The target is a CYTH domain-containing protein.

Target sequence: MPSNVEIKARVSDPVLLAQRVAELSQSEGTIIRQRDTFFNCSQGRLKLRDFMNGSGQLIFYKRPDSDGPKLSQYSISPTSDPPSLQVVLADALGVKGQVQKVRQLFLIGQTRVHLDTVEGLGHYMELEVVMRPEQSVEEGQQIAVNLMQQLGVSEENLVTGAYMDLILKGPAPAVPL

Starting minibinder: GSRRLSEEEFEEFLRENGLEIDDDDDDFDDEDLENYSYDDVSLEELQRAAAALKASGGKIPLVIRFGNIRIRPRQ

Folding the sequences together gives this model.
Amino acid sequence: MPSNVEIKARVSDPVLLAQRVAELSQSEGTIIRQRDTFFNCSQGRLKLRDFMNGSGQLIFYKRPDSDGPKLSQYSISPTSDPPSLQVVLADALGVKGQVQKVRQLFLIGQTRVHLDTVEGLGHYMELEVVMRPEQSVEEGQQIAVNLMQQLGVSEENLVTGAYMDLILKGPAPAVPL
Amino acid sequence: GSRRLSEEEFEEFLRENGLEIDDDDDDFDDEDLENYSYDDVSLEELQRAAAALKASGGKIPLVIRFGNIRIRPRQ
């Protein structure tokens, strides 16, 4: 079974990080623009992914915290008119939230590096170490940690969770008792 | 041979080992939309993942991903 070792971090200096990643990958990266609109849906998670280029996908899957059918199963319907579909679904269901981001993709060895600018939330990065079958998770972790150090990503900035969930919590993570 | 788990057995394995599903659906490539179900991951693969995440000491919030299934130490 193919597997990845992944980390996500907040980025305080996105310009410096982009310079370091571009240098290590010897590439300018690939730009992806994406707006996910999440609608209220009692049966699971329903989102419209707008690629901001006249195409998009309506995506449904079961929510992770319910006893419903298989959580990992996606139903996907492509659309050639995401703005109109967004209006219809927003009117019919209401909008839970929206995540708009610009992502820059790089490859450094077996590691995919993602530099994200998330509207209303800030700058984030992800490392995805694509494991070979003979490699242990410990080896993958070491690859990720070594690259974090080369890129200047500190452990205190590591985070977990989807951008939609981070947005719903708000910009300040401090939850006083 | 490799044993496949029911959904309930999969969830119980995660709970027993201090693991959870990471509901990060910020999809970046075709692999993130690959439809794997809980029974595509063998018990042996889950046991190795659990052991590795435990050995990391929980200091780094590491995620192990099998297609669209993302596993991390947490509560």
């Amino acid at each position: 079974m193919p597997s990845n070792v992944e980390i996500k971090a907040r980025v305080s200096d996105p310009v410096l990080l982009a310079q370091r990643v571009a240098e290590l990958s010897q590439s300018e990266g690939t730009i992806i623009r994406q707006r996910d609109t999440f609608f209220n849906c009692s049966q699971g998670r329903l989102k419209l992914r707008d690629f901001m280029n006249g195409s998009g996908q309506l995506i449904f899957y079961k929510r992770p915290d319910s006893d419903g059918p298989k959580l990992s199963q996606y139903s996907i319907s492509p659309t050639s008119d995401p703005p109109s579909l967004q209006v219809v679904l927003a009117d019919a269901l209401g909008v839970k939230g929206q995540v708009q981001k610009v992502r820059q993709l790089f490859l450094i060895g077996q590691t995919r590096v993602h530099l994200d600018t998330v509207e209303g939330l800030g700058h984030y990065m992800e490392l995805e170490v694509v494991m070979r079958p003979e490699q242990s998770v410990e080896e993958g972790q070491q690859i990720a940690v070594n690259l974090m150090q080369q890129l200047g990503v500190s452990e205190e900035n590591l985070v977990t969770g989807a951008y939609m969930d981070l947005i719903l919590k708000g910009p300040a993570p401090a939850v006083p008792l | 041979g490799s044993r496949r788990l029911s959904e309930e057995e999969f969830e119980e394995f995660l709970r027993e080992n201090g693991l959870e599903i990471d509901d990060d659906d910020d999809d970046f490539d075709d692999e993130d939309l690959e439809n794997y179900s809980y029974d595509d991951v063998s018990l042996e693969e889950l046991q190795r993942a659990a052991a590795a995440l435990k050995a990391s000491g929980g200091k780094i919030p590491l995620v192990i991903r099998f297609g669209n299934i993302r596993i991390r130490p947490r509560q």

None of these binders was made or tested, so every structure and binding effect described here is a computed prediction.

## Design 1: E31L/N68K

E31L/N68K left predicted affinity about the same and was not kept. Leucine could not maintain E31's salt bridge to target R112, while K68 stayed against target Y74 but lost a hydrogen bond to the S72 backbone. A new bridge from binder D27 to target R103 may have compensated.

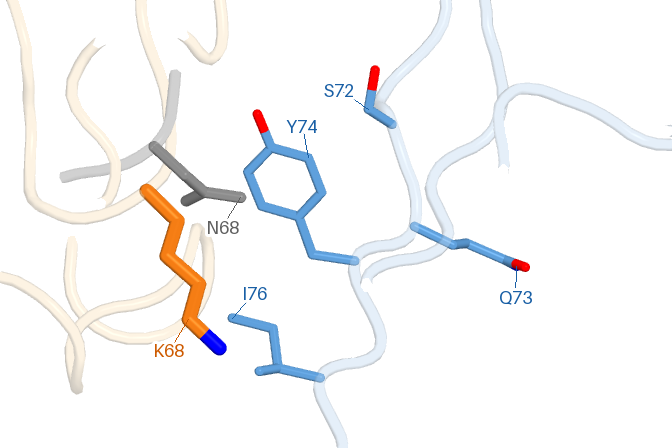
N68K beside target S72, Q73 and Y74, with the old side chain gray, the new one orange and target residues blue. Only one of the repeated predictions is pictured each time, with dashes for its possible hydrogen bonds; a bond that most other predictions lack is treated as absent in the text.

## Design 2: Y36D/P61Q/R65S

Y36D/P61Q/R65S was a poorer predicted binder. Y36 had rested on target M1, P61 had met target L158 and T160, and R65 had formed salt bridges with target E6 and E128. The variant could not be placed reliably, leaving the costliest replacement unknown.

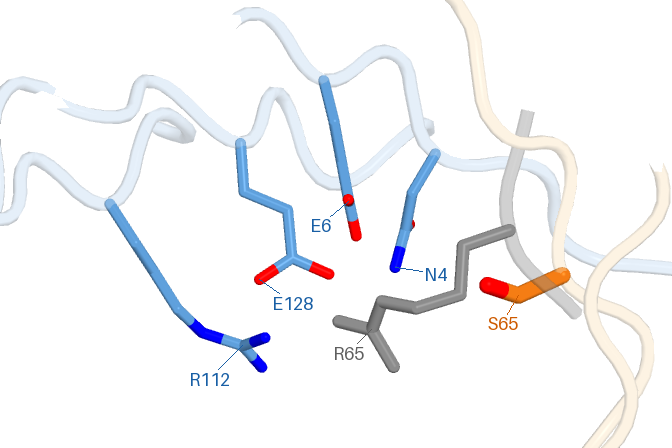
R65S with target N4, E6, R112 and E128.

## Design 3: F28L/D29E/I60T

With F28L/D29E/I60T, predicted affinity held steady. The binder's acidic loop found new partners: position 28 moved from target R103 to I59 and Y74, and position 29 traded a salt bridge with target R112 for one with R49. T60 retained target L158 but lost E155.

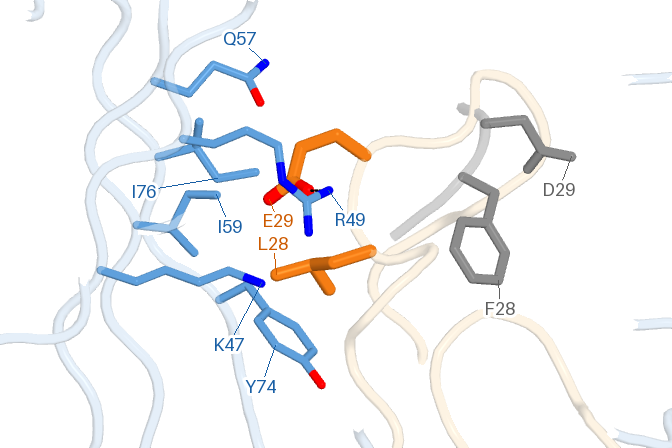
F28L/D29E near target R49, I59 and Y74, with the old binder laid onto the new pose.

## Design 4: N35F/K59L/L62K

N35F/K59L/L62K made no real difference to predicted binding. F35 gave up a hydrogen bond to the target's Y74 backbone, while L59 reached target V145, M148 and E155. Binder positions 61 and 62 swapped partners, with K62 now at target L158 and T160, and P61 at V5 and Q141.

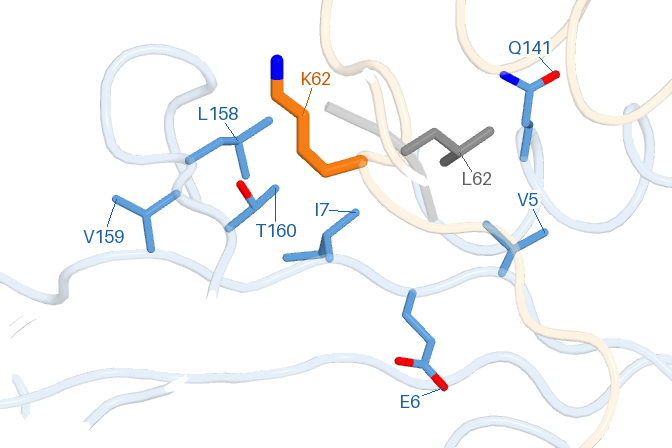
L62K with target V5, E6, Q141, L158 and T160.

## Design 5: E7R/I60V

Predicted affinity was essentially unchanged by E7R/I60V. R7, in the binder's first helix, added a hydrogen bond to the backbone of target G68, without evident benefit. The smaller V60 still covered target E155 and L158.

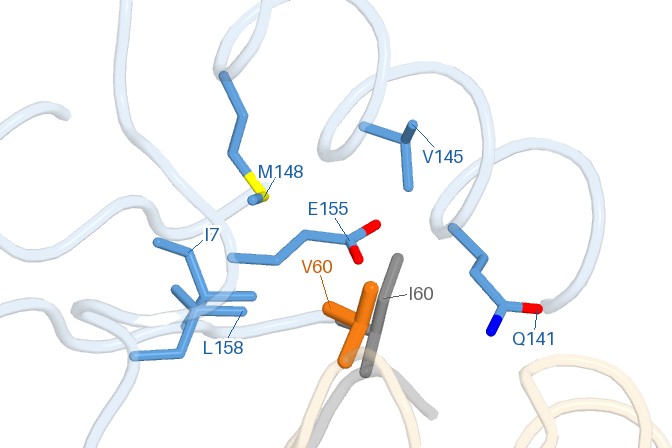
I60V with target E155 and L158.

## Design 6: V41Y/R70I

V41Y/R70I lowered predicted affinity. V41 had touched target M1, and R70, on the binder's third strand, had formed a salt bridge with target E6. Tyrosine's bulk or the lost charge could be responsible, but the modelled complex was too uncertain to tell.

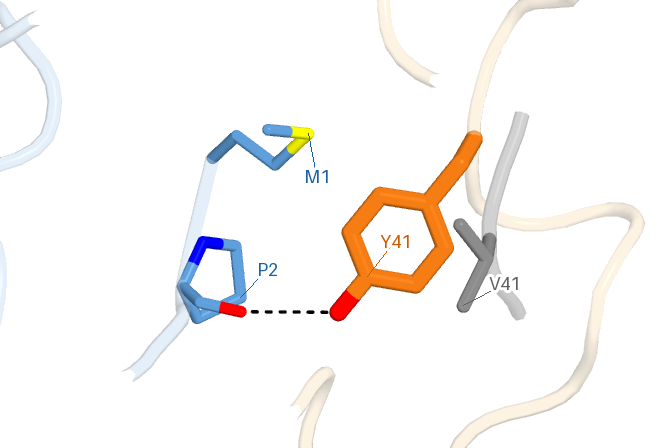
V41Y with target M1 and P2.

## Design 7: D40V/E45D

D40V/E45D gave a poorer predicted binder, with no dependable placement on the target. D40 had only grazed target M1, whereas E45, on the binder's second helix, had hydrogen-bonded to its backbone. The shorter aspartate may not reach, though the two replacements were not separated.

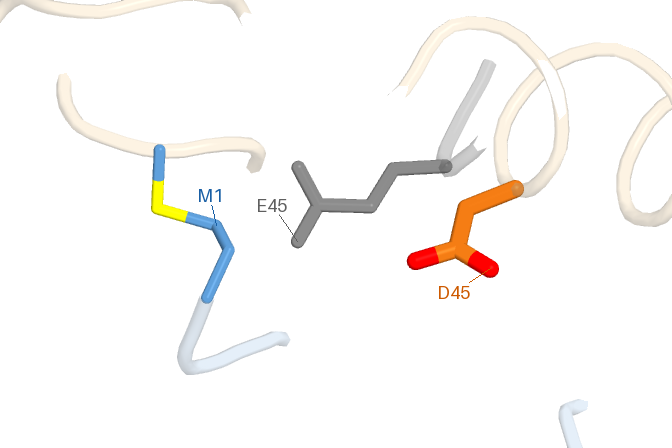
E45D near target M1, with the variant laid onto the earlier design's pose.

## Design 8: D23Y

After D23Y, predicted affinity stayed level. The replacement removed a negative charge near target D165, and the tyrosine lay against target R63 and K70, hydrogen-bonding to the latter's backbone. These apparently favorable changes did not explain the flat result, and the starting sequence remained the working design.

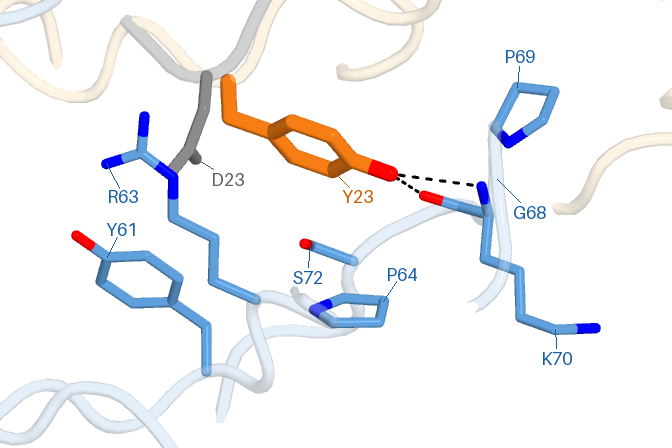
D23Y with target R63 and K70.

## Design 9: A52V

Predicted affinity rose with A52V, which became the working design. Alanine, on the binder's second helix, had touched only target V137, while valine also reached E138 and Q141. Its extra methyl groups probably filled the space between the helices better. Farther away, binder D27 gained salt bridges to target K101 and R103.

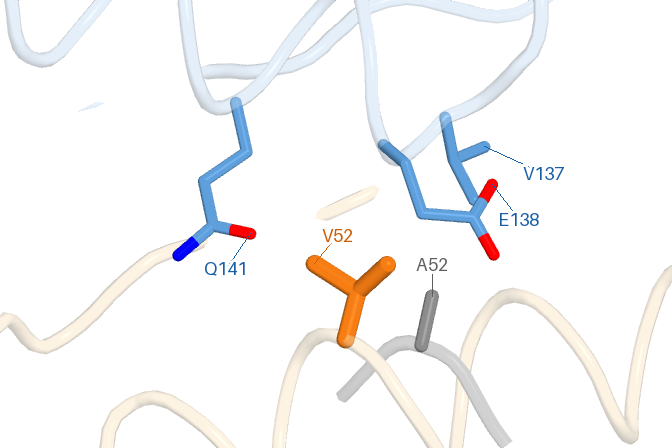
A52V with target V137, E138 and Q141.

## Design 10: D26W/I69F

D26W/I69F was a poorer predicted binder than the new working design. D26 had touched target A162 and hydrogen-bonded to the M164 backbone, but tryptophan moved to target F38, R45 and K47. This basic region may prefer a small acid. F69 kept isoleucine's contact with target L71, although neighboring binder N68 lost its hydrogen bond to target S72.

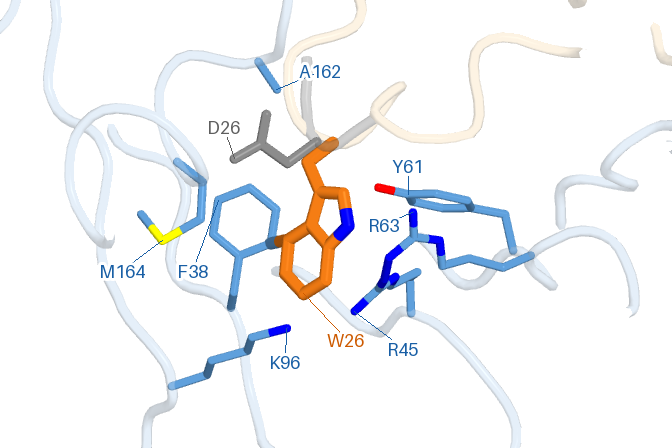
D26W with target F38, R45, A162 and M164.

## Design 11: D26L/F66V/Q75S

Predicted affinity fell sharply with D26L/F66V/Q75S, and no convincing binding arrangement emerged. Leucine's side chain cannot hydrogen-bond as D26's could, and valine removed the ring that had covered target M1 and S3. Either seems a likelier cause than losing Q75, which only brushed target T160.

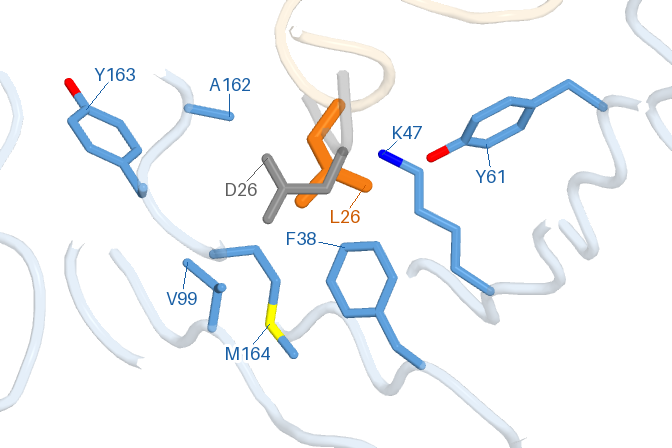
D26L near target A162, Y163 and M164, with the variant laid onto the earlier design's pose.

## Design 12: D30P/R48E

D30P/R48E was about as good a predicted binder as the working design. P30 remained beside target Q57 without aspartate's hydrogen bond. Reversing the charge at binder position 48 broke a salt bridge to target E138, but glutamate settled against target S136 and V137 and bonded to the V137 backbone, plausibly an even trade.

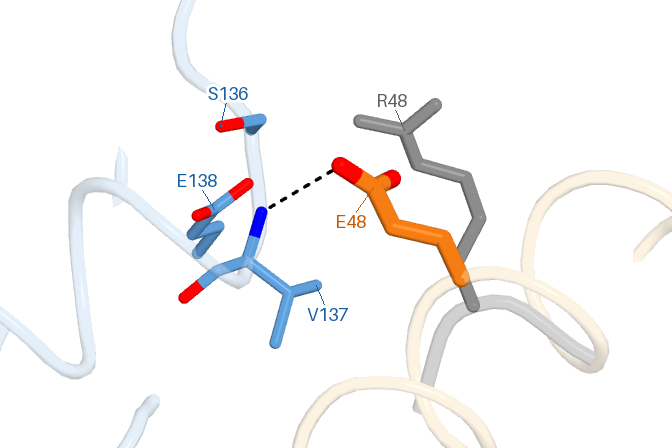
R48E with target S136, V137 and E138.

## Design 13: Y38L/R65D/I69V/Q75S

Y38L/R65D/I69V/Q75S had little net effect on predicted affinity. The smaller L38 and V69 both let go of target L71, and S75 made no lasting contact. D65 lost the salt bridges to target E6 and E128 but kept its backbone pairing with N4 and extended it to S3. That pairing may matter more than charge here, which suggests design 2 suffered from more than arginine's loss.

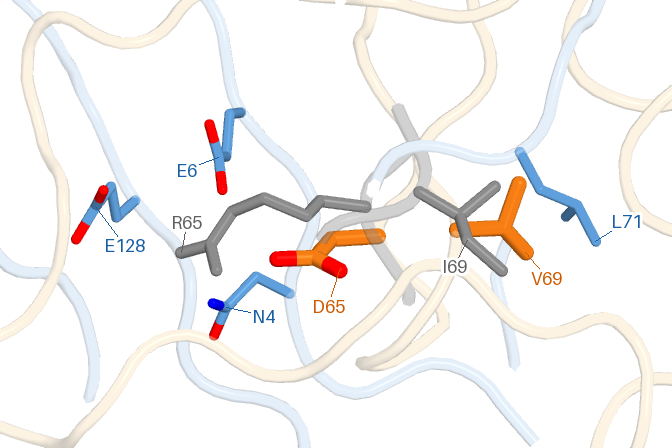
R65D/I69V with target N4, E6, L71 and E128.

## Design 14: S37T/V41I

S37T/V41I produced a better predicted binder and was carried forward. Like serine, T37 only skimmed target L71 and Q73, but I41 made a firm contact of what had become a marginal one with target M1. A modest nonpolar extension probably suits that methionine, though neither replacement was tried alone.

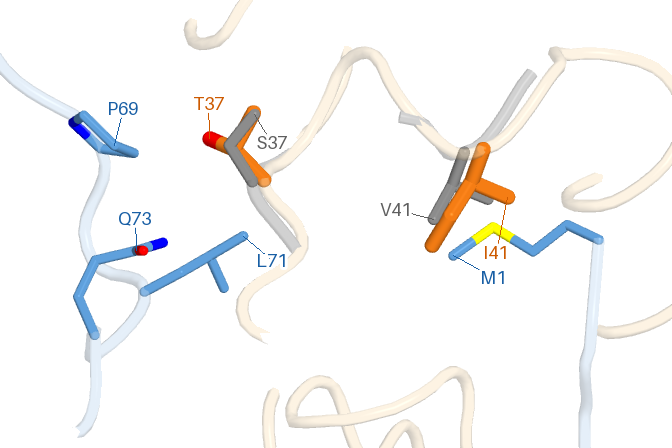
S37T/V41I with target M1, L71 and Q73.

## Design 15: S6N/I60L

Predicted affinity did not shift appreciably with S6N/I60L. Binder position 6 stayed clear of the target, and L60 kept target L158 while exchanging E155 for M148. With threonine and valine also accepted earlier, position 60 appeared tolerant.

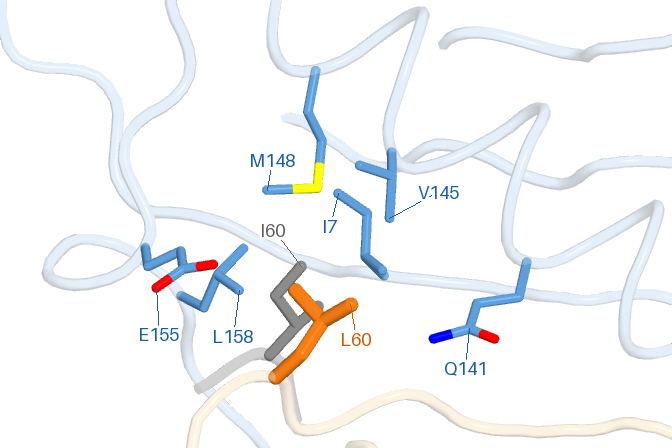
I60L with target M148, E155 and L158.

## Design 16: F28L/E45K/R48E/A51R

F28L/E45K/R48E/A51R raised predicted affinity and became the working design. L28 left target E126 for Y74 and R49. On the binder's second helix, K45 hydrogen-bonded to the backbone of target Q135 instead of M1, and E48 again met the V137 backbone. R51, where alanine had made no stable contact, took over the salt bridge to target E138. Binder G67 also paired with the backbone of target P2.

F28L and R48E had each appeared in neutral designs, so the gain may have come from K45, R51 or the combination.

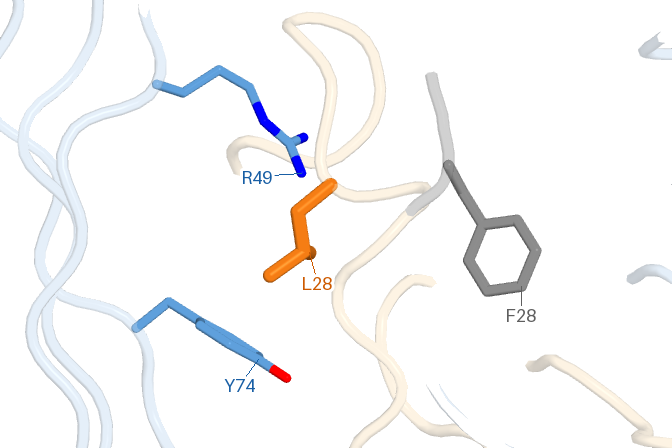
F28L with target R49 and Y74, with the old binder laid onto the new pose.

## Design 17: D24N/S42P/V63I

D24N/S42P/V63I was a better predicted binder and was kept. D24 had formed a salt bridge with target K8, whereas neutral N24 hydrogen-bonded to target D165, which an aspartate would tend to repel. Binder D23 gained a backbone hydrogen bond to target R63, and D25 bonded to target S72 and Y74. P42 stayed off the target and I63 preserved the backbone pairing with target E6. The loop rearrangement may explain the gain, but no replacement was isolated.

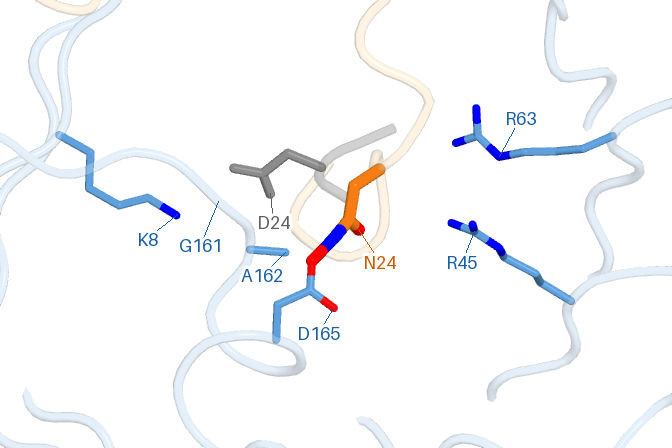
D24N with target K8, A162 and D165.

## What this target wants

Design 17 was the best overall and a far better predicted binder than the start. It carried D24N/F28L/S37T/V41I/S42P/E45K/R48E/A51R/A52V/V63I.

Final sequence: GSRRLSEEEFEEFLRENGLEIDDNDDDLDDEDLENYTYDDIPLEKLQEAARVLKASGGKIPLIIRFGNIRIRPRQ

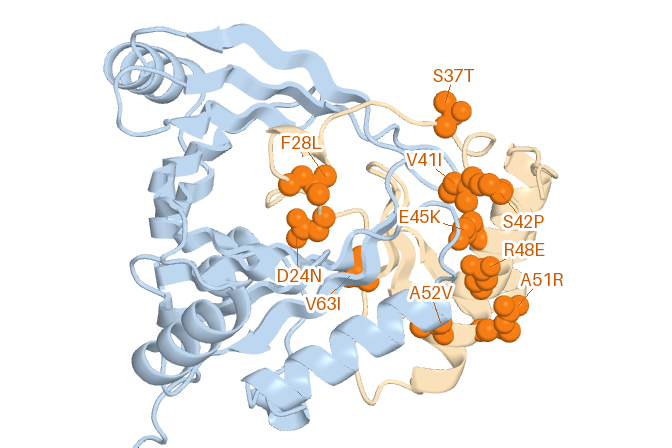
The final complex, with the target pale blue, the binder pale orange and side chains that differ from the start as orange spheres.

The predictions favor a binder whose backbone, at positions 63, 65 and 67, pairs with target E6, N4 and P2. They also favor an acidic loop facing the target's basic residues: in the final model, binder D25, D26, D27, D29 and E31 met target R63, R45, K8, R103 and R112, respectively, with neutral N24 beside target D165.

On the second helix, valine at position 52, against target V137, was the only gain traced to a single replacement. Nearby, the predictions favor K45 and E48 for bonding to the target's backbone and R51 for pairing with target E138. Around target M1, they favor the nonpolar surfaces of binder Y36, I41 and F66.

The predictions argue against large hydrophobic residues at position 26, and against Y36D, V41Y, D40V, E45D, P61Q, R65S, F66V, I69F and R70I in the combinations tried. Each was accompanied by other replacements, so these cautions remain tentative.